# Designing an antibody Fv against the nascent polypeptide-associated complex subunit alpha-like UBA domain-containing protein of Chloropicon

Target sequence: MGSHEGEVRDDSNKESQQAAQALERVTDHVEERQLDENKVHKAMVALAEADKANREAQRKREKELAAVKISAEDVEVIANEFAIDKKAAELRLREMKGDLEAALKSYFD

Starting Fv, with each chain numbered sequentially (H: marks heavy-chain residues, L: light-chain residues, and target residues have no prefix): VH: EVQLVESGGGLIQPGGSLRLSCAASGLTISKSIMHWVRQAPGKGLEWVSVLVSSSYISYADSVKGRFTISRNNSKNTLYLQMNSLRAEDTAIYYCARRETVSKLSWGQGTLVTVSS VL: DIQMTQSPSSVSASVGDRVTITCRASQGISKYLAWYQQKPGKAPQLLIYAASSLQSGVPPRFSGSGSGTDFTLTITSLQPEDFASYYCQQTKGLLRLTFGGGTKVEIK

A model of the two together, with the target as the first chain:
Amino acid sequence: MGSHEGEVRDDSNKESQQAAQALERVTDHVEERQLDENKVHKAMVALAEADKANREAQRKREKELAAVKISAEDVEVIANEFAIDKKAAELRLREMKGDLEAALKSYFD
Amino acid sequence: EVQLVESGGGLIQPGGSLRLSCAASGLTISKSIMHWVRQAPGKGLEWVSVLVSSSYISYADSVKGRFTISRNNSKNTLYLQMNSLRAEDTAIYYCARRETVSKLSWGQGTLVTVSS
Amino acid sequence: DIQMTQSPSSVSASVGDRVTITCRASQGISKYLAWYQQKPGKAPQLLIYAASSLQSGVPPRFSGSGSGTDFTLTITSLQPEDFASYYCQQTKGLLRLTFGGGTKVEIK
Repeated sequence: MGSHEGEVRDDSNKESQQAAQALERVTDHVEERQLDENKVHKAMVALAEADKANREAQRKREKELAAVKISAEDVEVIANEFAIDKKAAELRLREMKGDLEAALKSYFD
Repeated sequence: EVQLVESGGGLIQPGGSLRLSCAASGLTISKSIMHWVRQAPGKGLEWVSVLVSSSYISYADSVKGRFTISRNNSKNTLYLQMNSLRAEDTAIYYCARRETVSKLSWGQGTLVTVSS
Repeated sequence: DIQMTQSPSSVSASVGDRVTITCRASQGISKYLAWYQQKPGKAPQLLIYAASSLQSGVPPRFSGSGSGTDFTLTITSLQPEDFASYYCQQTKGLLRLTFGGGTKVEIK
């Protein structure tokens, strides 16, 4: 049965030797390889769950920010006063819950 | 070059009304934080009002309820409507605009005299 | 509100004198402080911004120093055109302008 390597971002090769390394230690290696495979699996699941949680948290924050009522006039004033682009001014105003005074003050120490 | 030119001052009786104008060039009033500042004869500078946007306008306690700051963006002109004028409102009125976080531009001022 | 206390309220001086004017803020304003000169019948004219930066066209005999709460304007050799009133102004607050009470520099 030919071994098949899979590579996430590369071609090839040489490659899937990590799993092969586990096979090289035959005597104690079957049980140790199973423990290593379980440990790797748990680590991969934990990383995937953390990444999913981070993406969900970011989407929630973006949704919350987008829901903030803001004034286009206020964005123009912030952008002009501090010589920054409108997207940056808009974000700061949303972070301050649409409070123009708080947004203006936040550019100072 | 920023220029601010105030007009509309004059002599008025107590209880009267005046509207001051501040015509601007070299800046866009609708994107600027604009102030009125006054100076009574022989006295220091007193902040009167700020217009940042339609969502933020503020007044000194001494003029709240009597003065209204506004603007006409197509004329690039700031206004101060002064009602129920009192003798203590006698002053030179300046408009001022923040050029940078550290600098203001001033107009030449317009005199308002409130006297019987 | 940030209160500005300026002193002295007046000073009598001769041409060539060194004049020092001080200004204290009621809370820290970093270097967000301007100095103005005002001659009778004229609008205030900016001398110093950001506590110590000279505005274009201002003679080098004017200097500003300080940060935080304590600031000083110095005129190192007073000239006839320097007899005027001087005001400090905090520039940290964008929404309210707060000025010192002023210092009148008069000819002795």

Every structure and outcome described here is computed, and none rests on a binding measurement.

## Trial 1: L:S30N

With L:S30N in CDR-L1, predicted binding is about the same, so the starting design remains the running best. Asparagine turns a glancing contact with Asp109 into a hydrogen bond. Packing against Val77 and Phe108 is lost elsewhere, which may cancel the gain.

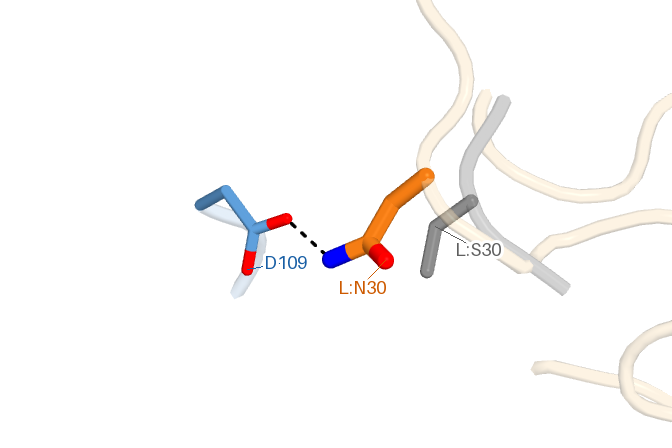
L:S30N beside Asp109, with the old side chain gray, the new one orange and target residues blue. Dashes in these pictures mark polar contacts in a single prediction; only those that persist from model to model count as bonds in the text.

## Trial 2: H:S32Y

H:S32Y in CDR-H1 is predicted to be helpful and becomes the running best. Serine only grazes Val77 and Asn80, whereas the larger tyrosine packs against Asn80. The backbone of H:Val101 also gains a hydrogen bond to Glu81. Together these seem to outweigh lost packing by H:Lys31, H:Val52 and L:Leu95.

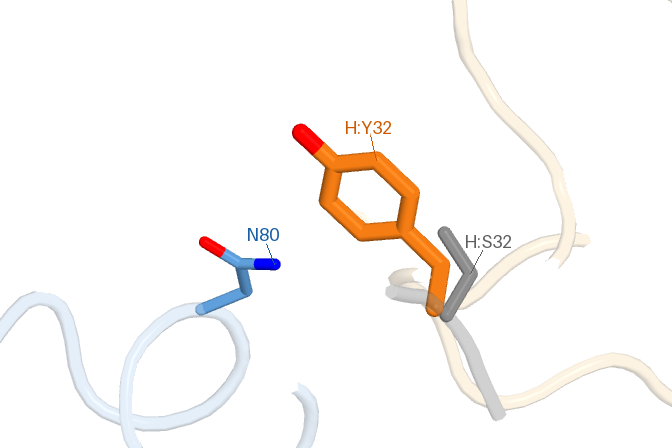
H:S32Y beside Asn80.

## Trial 3: L:K92L

The CDR-L3 mutation L:K92L is predicted to be harmless but brings no gain, and it is set aside. Both residues pack against Phe108. The hydrocarbon stem of lysine probably already supplies what leucine offers.

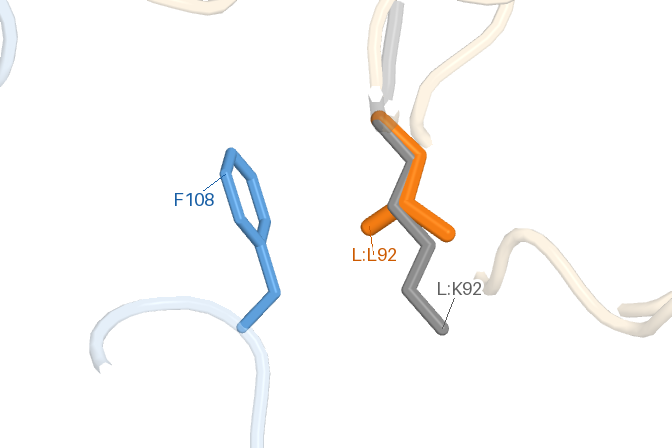
L:K92L beside Phe108.

## Trial 4: H:S55L

After H:S55L in CDR-H2, predicted binding is weaker. Serine hydrogen-bonds to Asp74, but leucine has no hydroxyl and merely brushes Ser71 and Asp74. Neighboring H:Ser54 also loses its hydrogen bonds to Glu73. Some packing returns elsewhere, but apparently too little to offset the damage at this acidic patch.

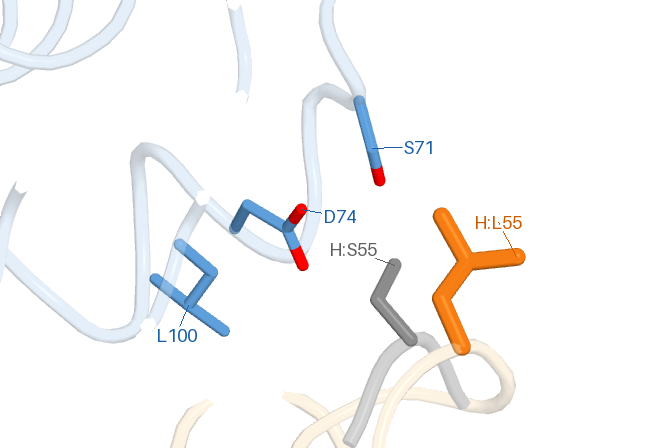
H:S55L with Ser71, Asp74 and Leu100.

## Trial 5: L:Y32L

L:Y32L in CDR-L1 is predicted to be harmful. Leucine still packs against Phe108, though it may fit that ring less well than a flat aromatic side chain does. Farther away, H:Arg98 and H:Val101 lose polar contacts with Glu81, while H:Ile33 gains one and loses its packing on Val77.

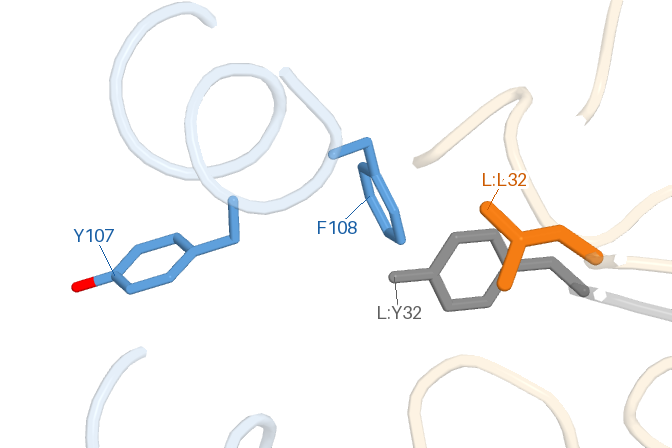
L:Y32L with Tyr107 and Phe108.

## Trial 6: L:T91N

Predicted binding barely changes with L:T91N in CDR-L3, and threonine stays. Either residue only skims Phe108, so the position seems peripheral. Some packing on Glu81 and Phe82 disappears elsewhere without evident cost.

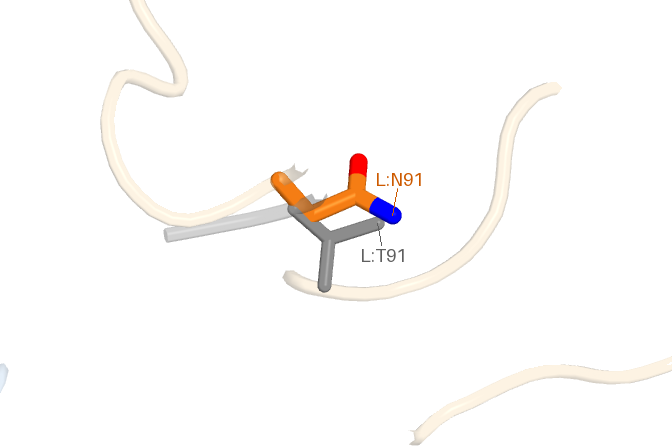
L:T91N, with no target residue near enough to be drawn.

## Trial 7: L:Y32E

L:Y32E makes predicted binding much weaker. Tyrosine's packing on Phe108 is gone, and glutamate finds no lasting contact with the target. H:Val101 again loses its backbone hydrogen bond to Glu81. A carboxylate is probably a poor partner for a hydrophobic ring, especially on an acidic target.

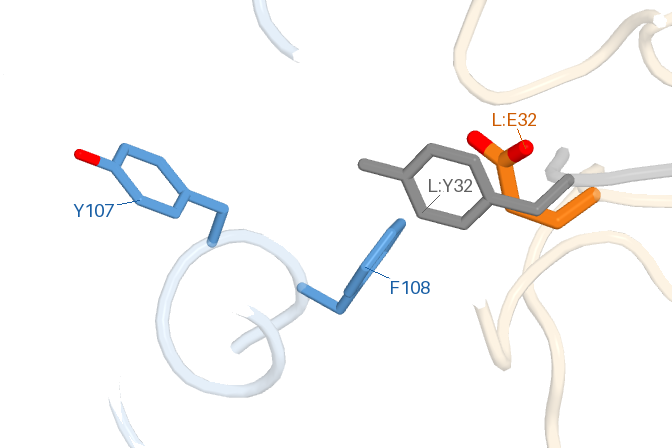
L:Y32E with Tyr107 and Phe108.

## Trial 8: H:I33L

Though conservative, H:I33L in CDR-H1 is predicted to be harmful. Isoleucine packs against both Val77 and Glu81. Leucine keeps Glu81 and adds a backbone hydrogen bond to it, but lets go of Val77. H:Val101 and L:Leu94 also lose contacts with Glu81, and a new hydrogen bond from H:Tyr56 to Glu101 does not compensate. Where the side chain branches appears to matter.

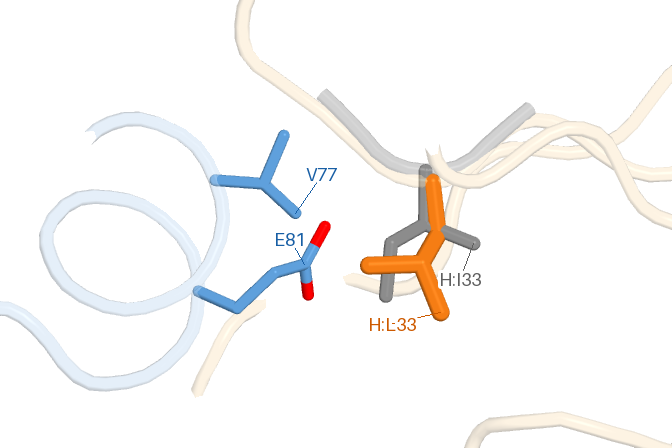
H:I33L with Val77 and Glu81.

## Trial 9: H:I33V

Predicted binding is also weaker with H:I33V. Valine branches like isoleucine but is one carbon shorter, and it scarcely reaches Val77 or Glu81. The H:Val101 hydrogen bond to Glu81 is lost too. This site seems to need both the length and the shape of isoleucine, which is retained.

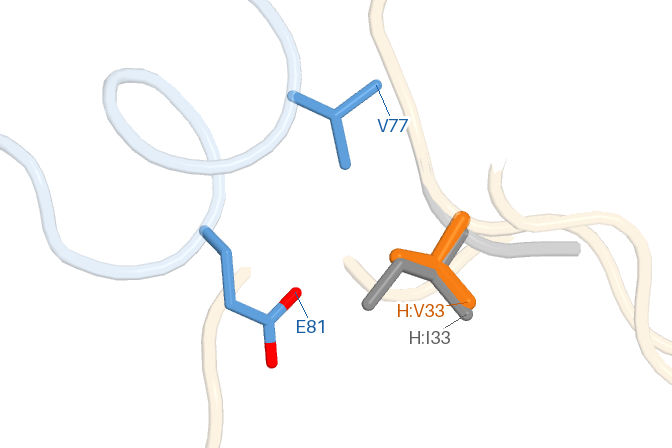
H:I33V with Val77 and Glu81.

## Trial 10: H:Y56H

H:Y56H in CDR-H2 gives weaker predicted binding. Tyrosine packs against Glu101, which the smaller, more polar histidine hardly touches. Adjacent H:Ser55 also loses its hydrogen bond to Asp74, so the cost may extend along the loop.

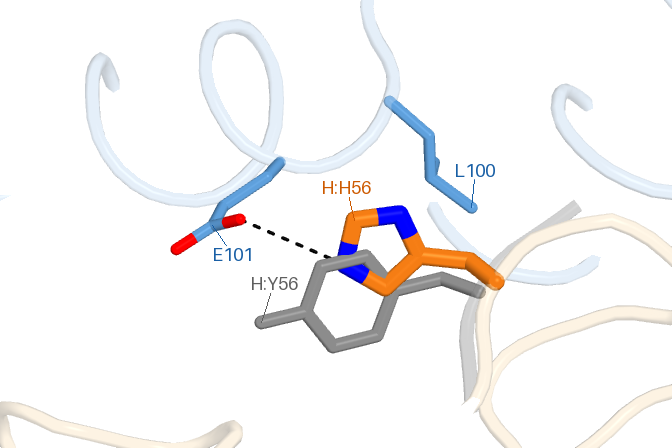
H:Y56H with Leu100 and Glu101.

## Trial 11: H:T100N

With H:T100N in CDR-H3, predicted binding is stronger, and this mutation joins H:S32Y in the running best. Threonine lightly touches Glu81, and asparagine lightly touches both Asn80 and Glu81. So small a difference in contacts does not explain the gain.

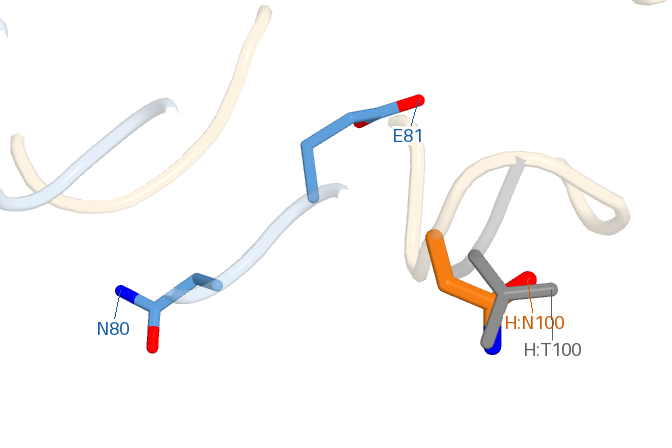
H:T100N with Asn80 and Glu81.

## Trial 12: H:V101P

H:V101P in CDR-H3 is predicted to be harmless, though it offers no advantage and is not kept. Valine packs against Phe82 and Phe108 and hydrogen-bonds to Glu81 through its backbone. Proline, lacking a backbone NH, gives up that bonding but packs against all three residues. Its packing and rigidity may make up the difference.

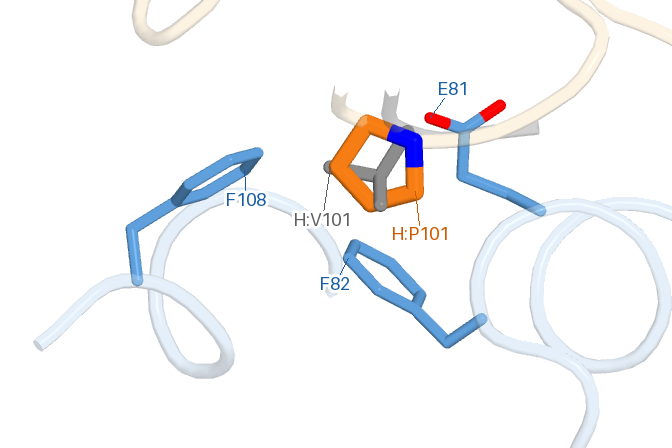
H:V101P with Glu81, Phe82 and Phe108.

## Trial 13: H:S55A

H:S55A is predicted to be harmful. Removing the hydroxyl removes the hydrogen bond to Asp74 and leaves no steady target contact. Since small alanine and bulky leucine both fall short, the hydroxyl is the likely reason serine suits this position.

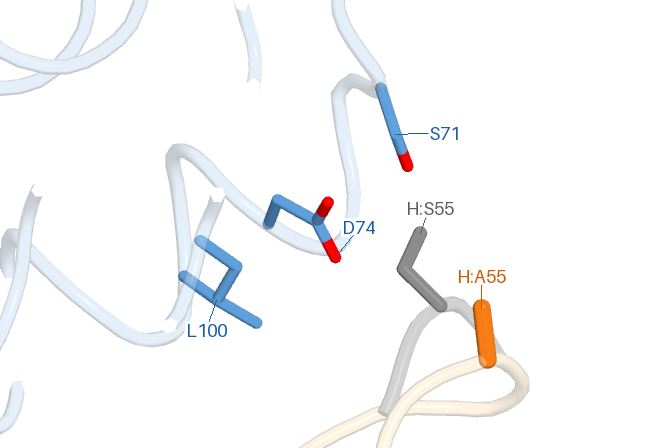
H:S55A with Ser71, Asp74 and Leu100.

## Trial 14: H:K31S

H:K31S in CDR-H1 leaves predicted binding essentially unchanged, and lysine stays. Both residues pack against Glu76 and hydrogen-bond to Asn80 through the backbone. Neither contact appears to require a long, positively charged side chain.

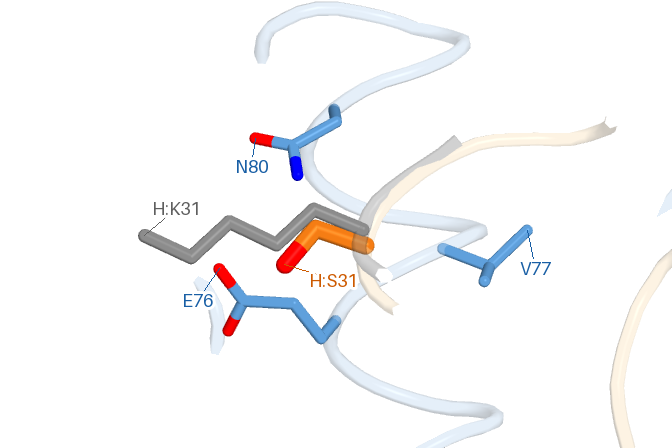
H:K31S with Glu76, Val77 and Asn80.

## Trial 15: L:Y32F

Predicted binding holds steady with L:Y32F, so the running best keeps tyrosine. Phenylalanine packs against Phe108 just as tyrosine does. Set beside the leucine and glutamate results, this suggests that the aromatic ring matters and its hydroxyl is dispensable.

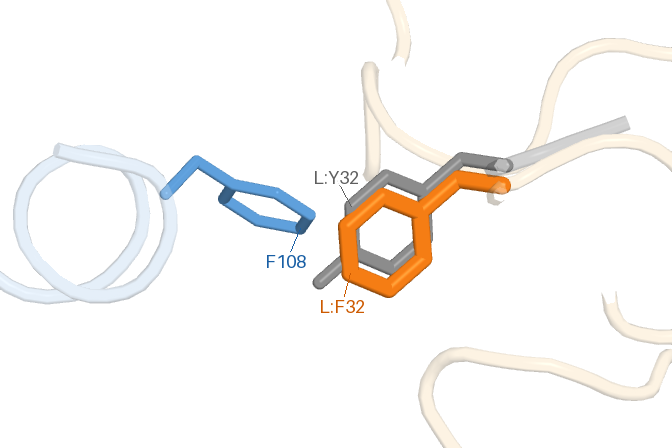
L:Y32F beside Phe108.

## Trial 16: H:S53R

With H:S53R in CDR-H2, predicted binding is far weaker. Serine packs against Glu73 and hydrogen-bonds to Asp74. Arginine packs against Asp74 and forms a salt bridge with it, but H:Ser54 and H:Ser55 lose their hydrogen bonds to Glu73 and Asp74. The charge is complementary, yet the bulk probably pushes a close-fitting loop out of place.

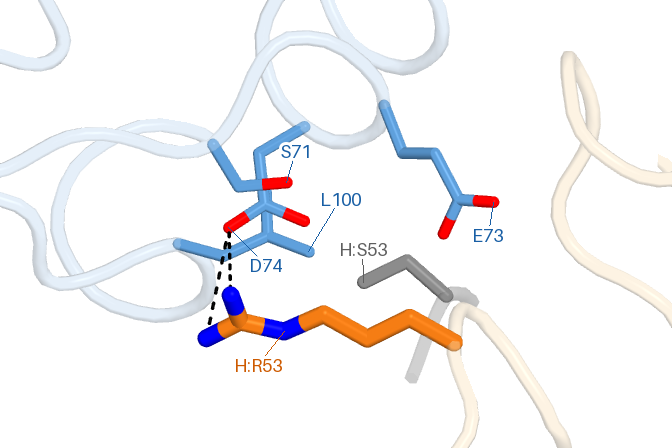
H:S53R with Ser71, Glu73, Asp74 and Leu100.

## Trial 17: H:R98S

H:R98S in CDR-H3 is predicted to be helpful and is carried into the running best. Arginine's packing and salt bridge with Glu81 give way to a serine hydrogen bond. The backbones of H:Glu99, H:Asn100 and H:Ser102 now hydrogen-bond to Glu81 as well. The smaller side chain plausibly lets the loop close around the glutamate.

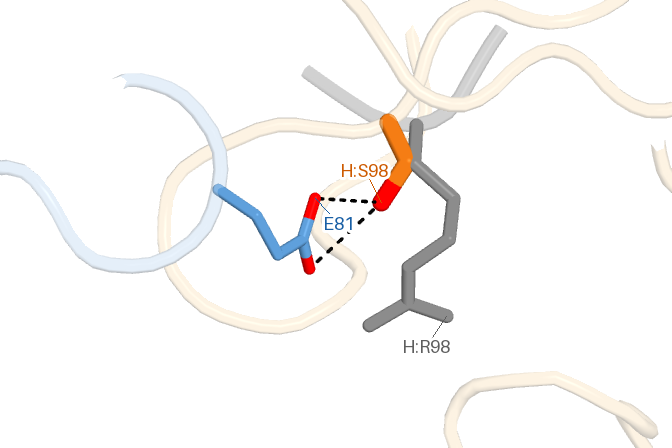
H:R98S beside Glu81.

## Trial 18: H:Y56L

H:Y56L has little effect on predicted binding and is not adopted. Leucine keeps tyrosine's packing on Glu101 and adds Leu100, while H:Ser53, H:Glu99 and L:Leu95 lose contacts elsewhere. Given the histidine result, nonpolar bulk seems more important here than a ring.

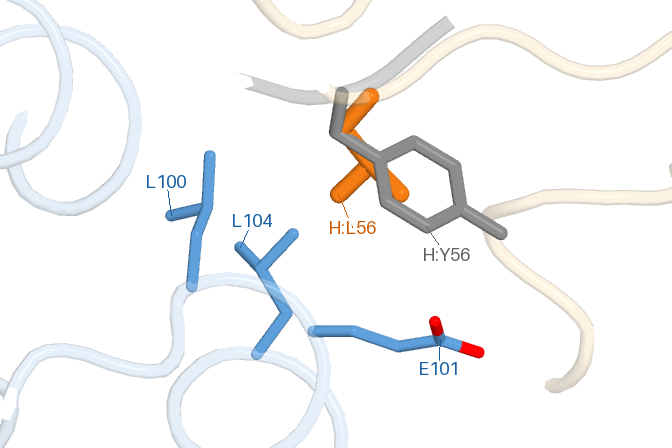
H:Y56L with Leu100, Glu101 and Leu104.

## The final design

The best design overall is H:S32Y + H:T100N + H:R98S. Its predicted binding is much stronger than that of the starting Fv, and its modelled interface is moderately confident.

Final sequence: VH: EVQLVESGGGLIQPGGSLRLSCAASGLTISKYIMHWVRQAPGKGLEWVSVLVSSSYISYADSVKGRFTISRNNSKNTLYLQMNSLRAEDTAIYYCARSENVSKLSWGQGTLVTVSS VL: DIQMTQSPSSVSASVGDRVTITCRASQGISKYLAWYQQKPGKAPQLLIYAASSLQSGVPPRFSGSGSGTDFTLTITSLQPEDFASYYCQQTKGLLRLTFGGGTKVEIK

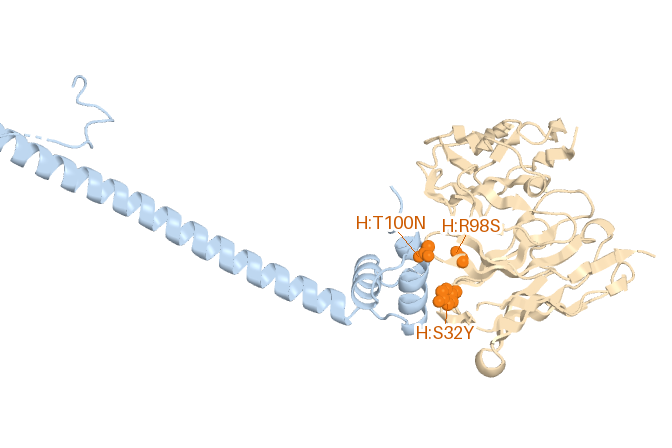
The final complex, with the target pale blue, the binder pale orange and side chains that differ from the start as orange spheres.

## What this target wants from a binder

At Glu81, the predictions favor a CDR-H3 that offers backbone hydrogen bonds, with small serine at H:98 and, for unclear reasons, asparagine at H:100. Nearby, they favor tyrosine at H:32 against Asn80 and isoleucine at H:33 across Val77 and Glu81.

At Glu73 and Asp74, they favor the compact hydroxyl side chains of H:Ser53 and H:Ser55. H:Ser54 and the framework residue H:Arg71 also engage Glu73, although neither is tested by mutation.

The surface around Phe82, Leu100, Leu104 and Phe108 suits nonpolar partners: an aromatic ring at L:32, valine or proline at H:101, and tyrosine or leucine at H:56, beside Glu101. The untested L:Leu94 and L:Leu95 add further packing. H:31, L:30, L:91 and L:92 each tolerate the one substitution tried.

The predictions argue against losing the hydroxyl at H:55, reshaping H:Ile33, placing histidine at H:56, or replacing the L:32 ring, above all with an acid. They also caution against choosing arginine simply because the target is acidic: at both H:53 and H:98, serine is predicted to bind better despite arginine's salt bridge.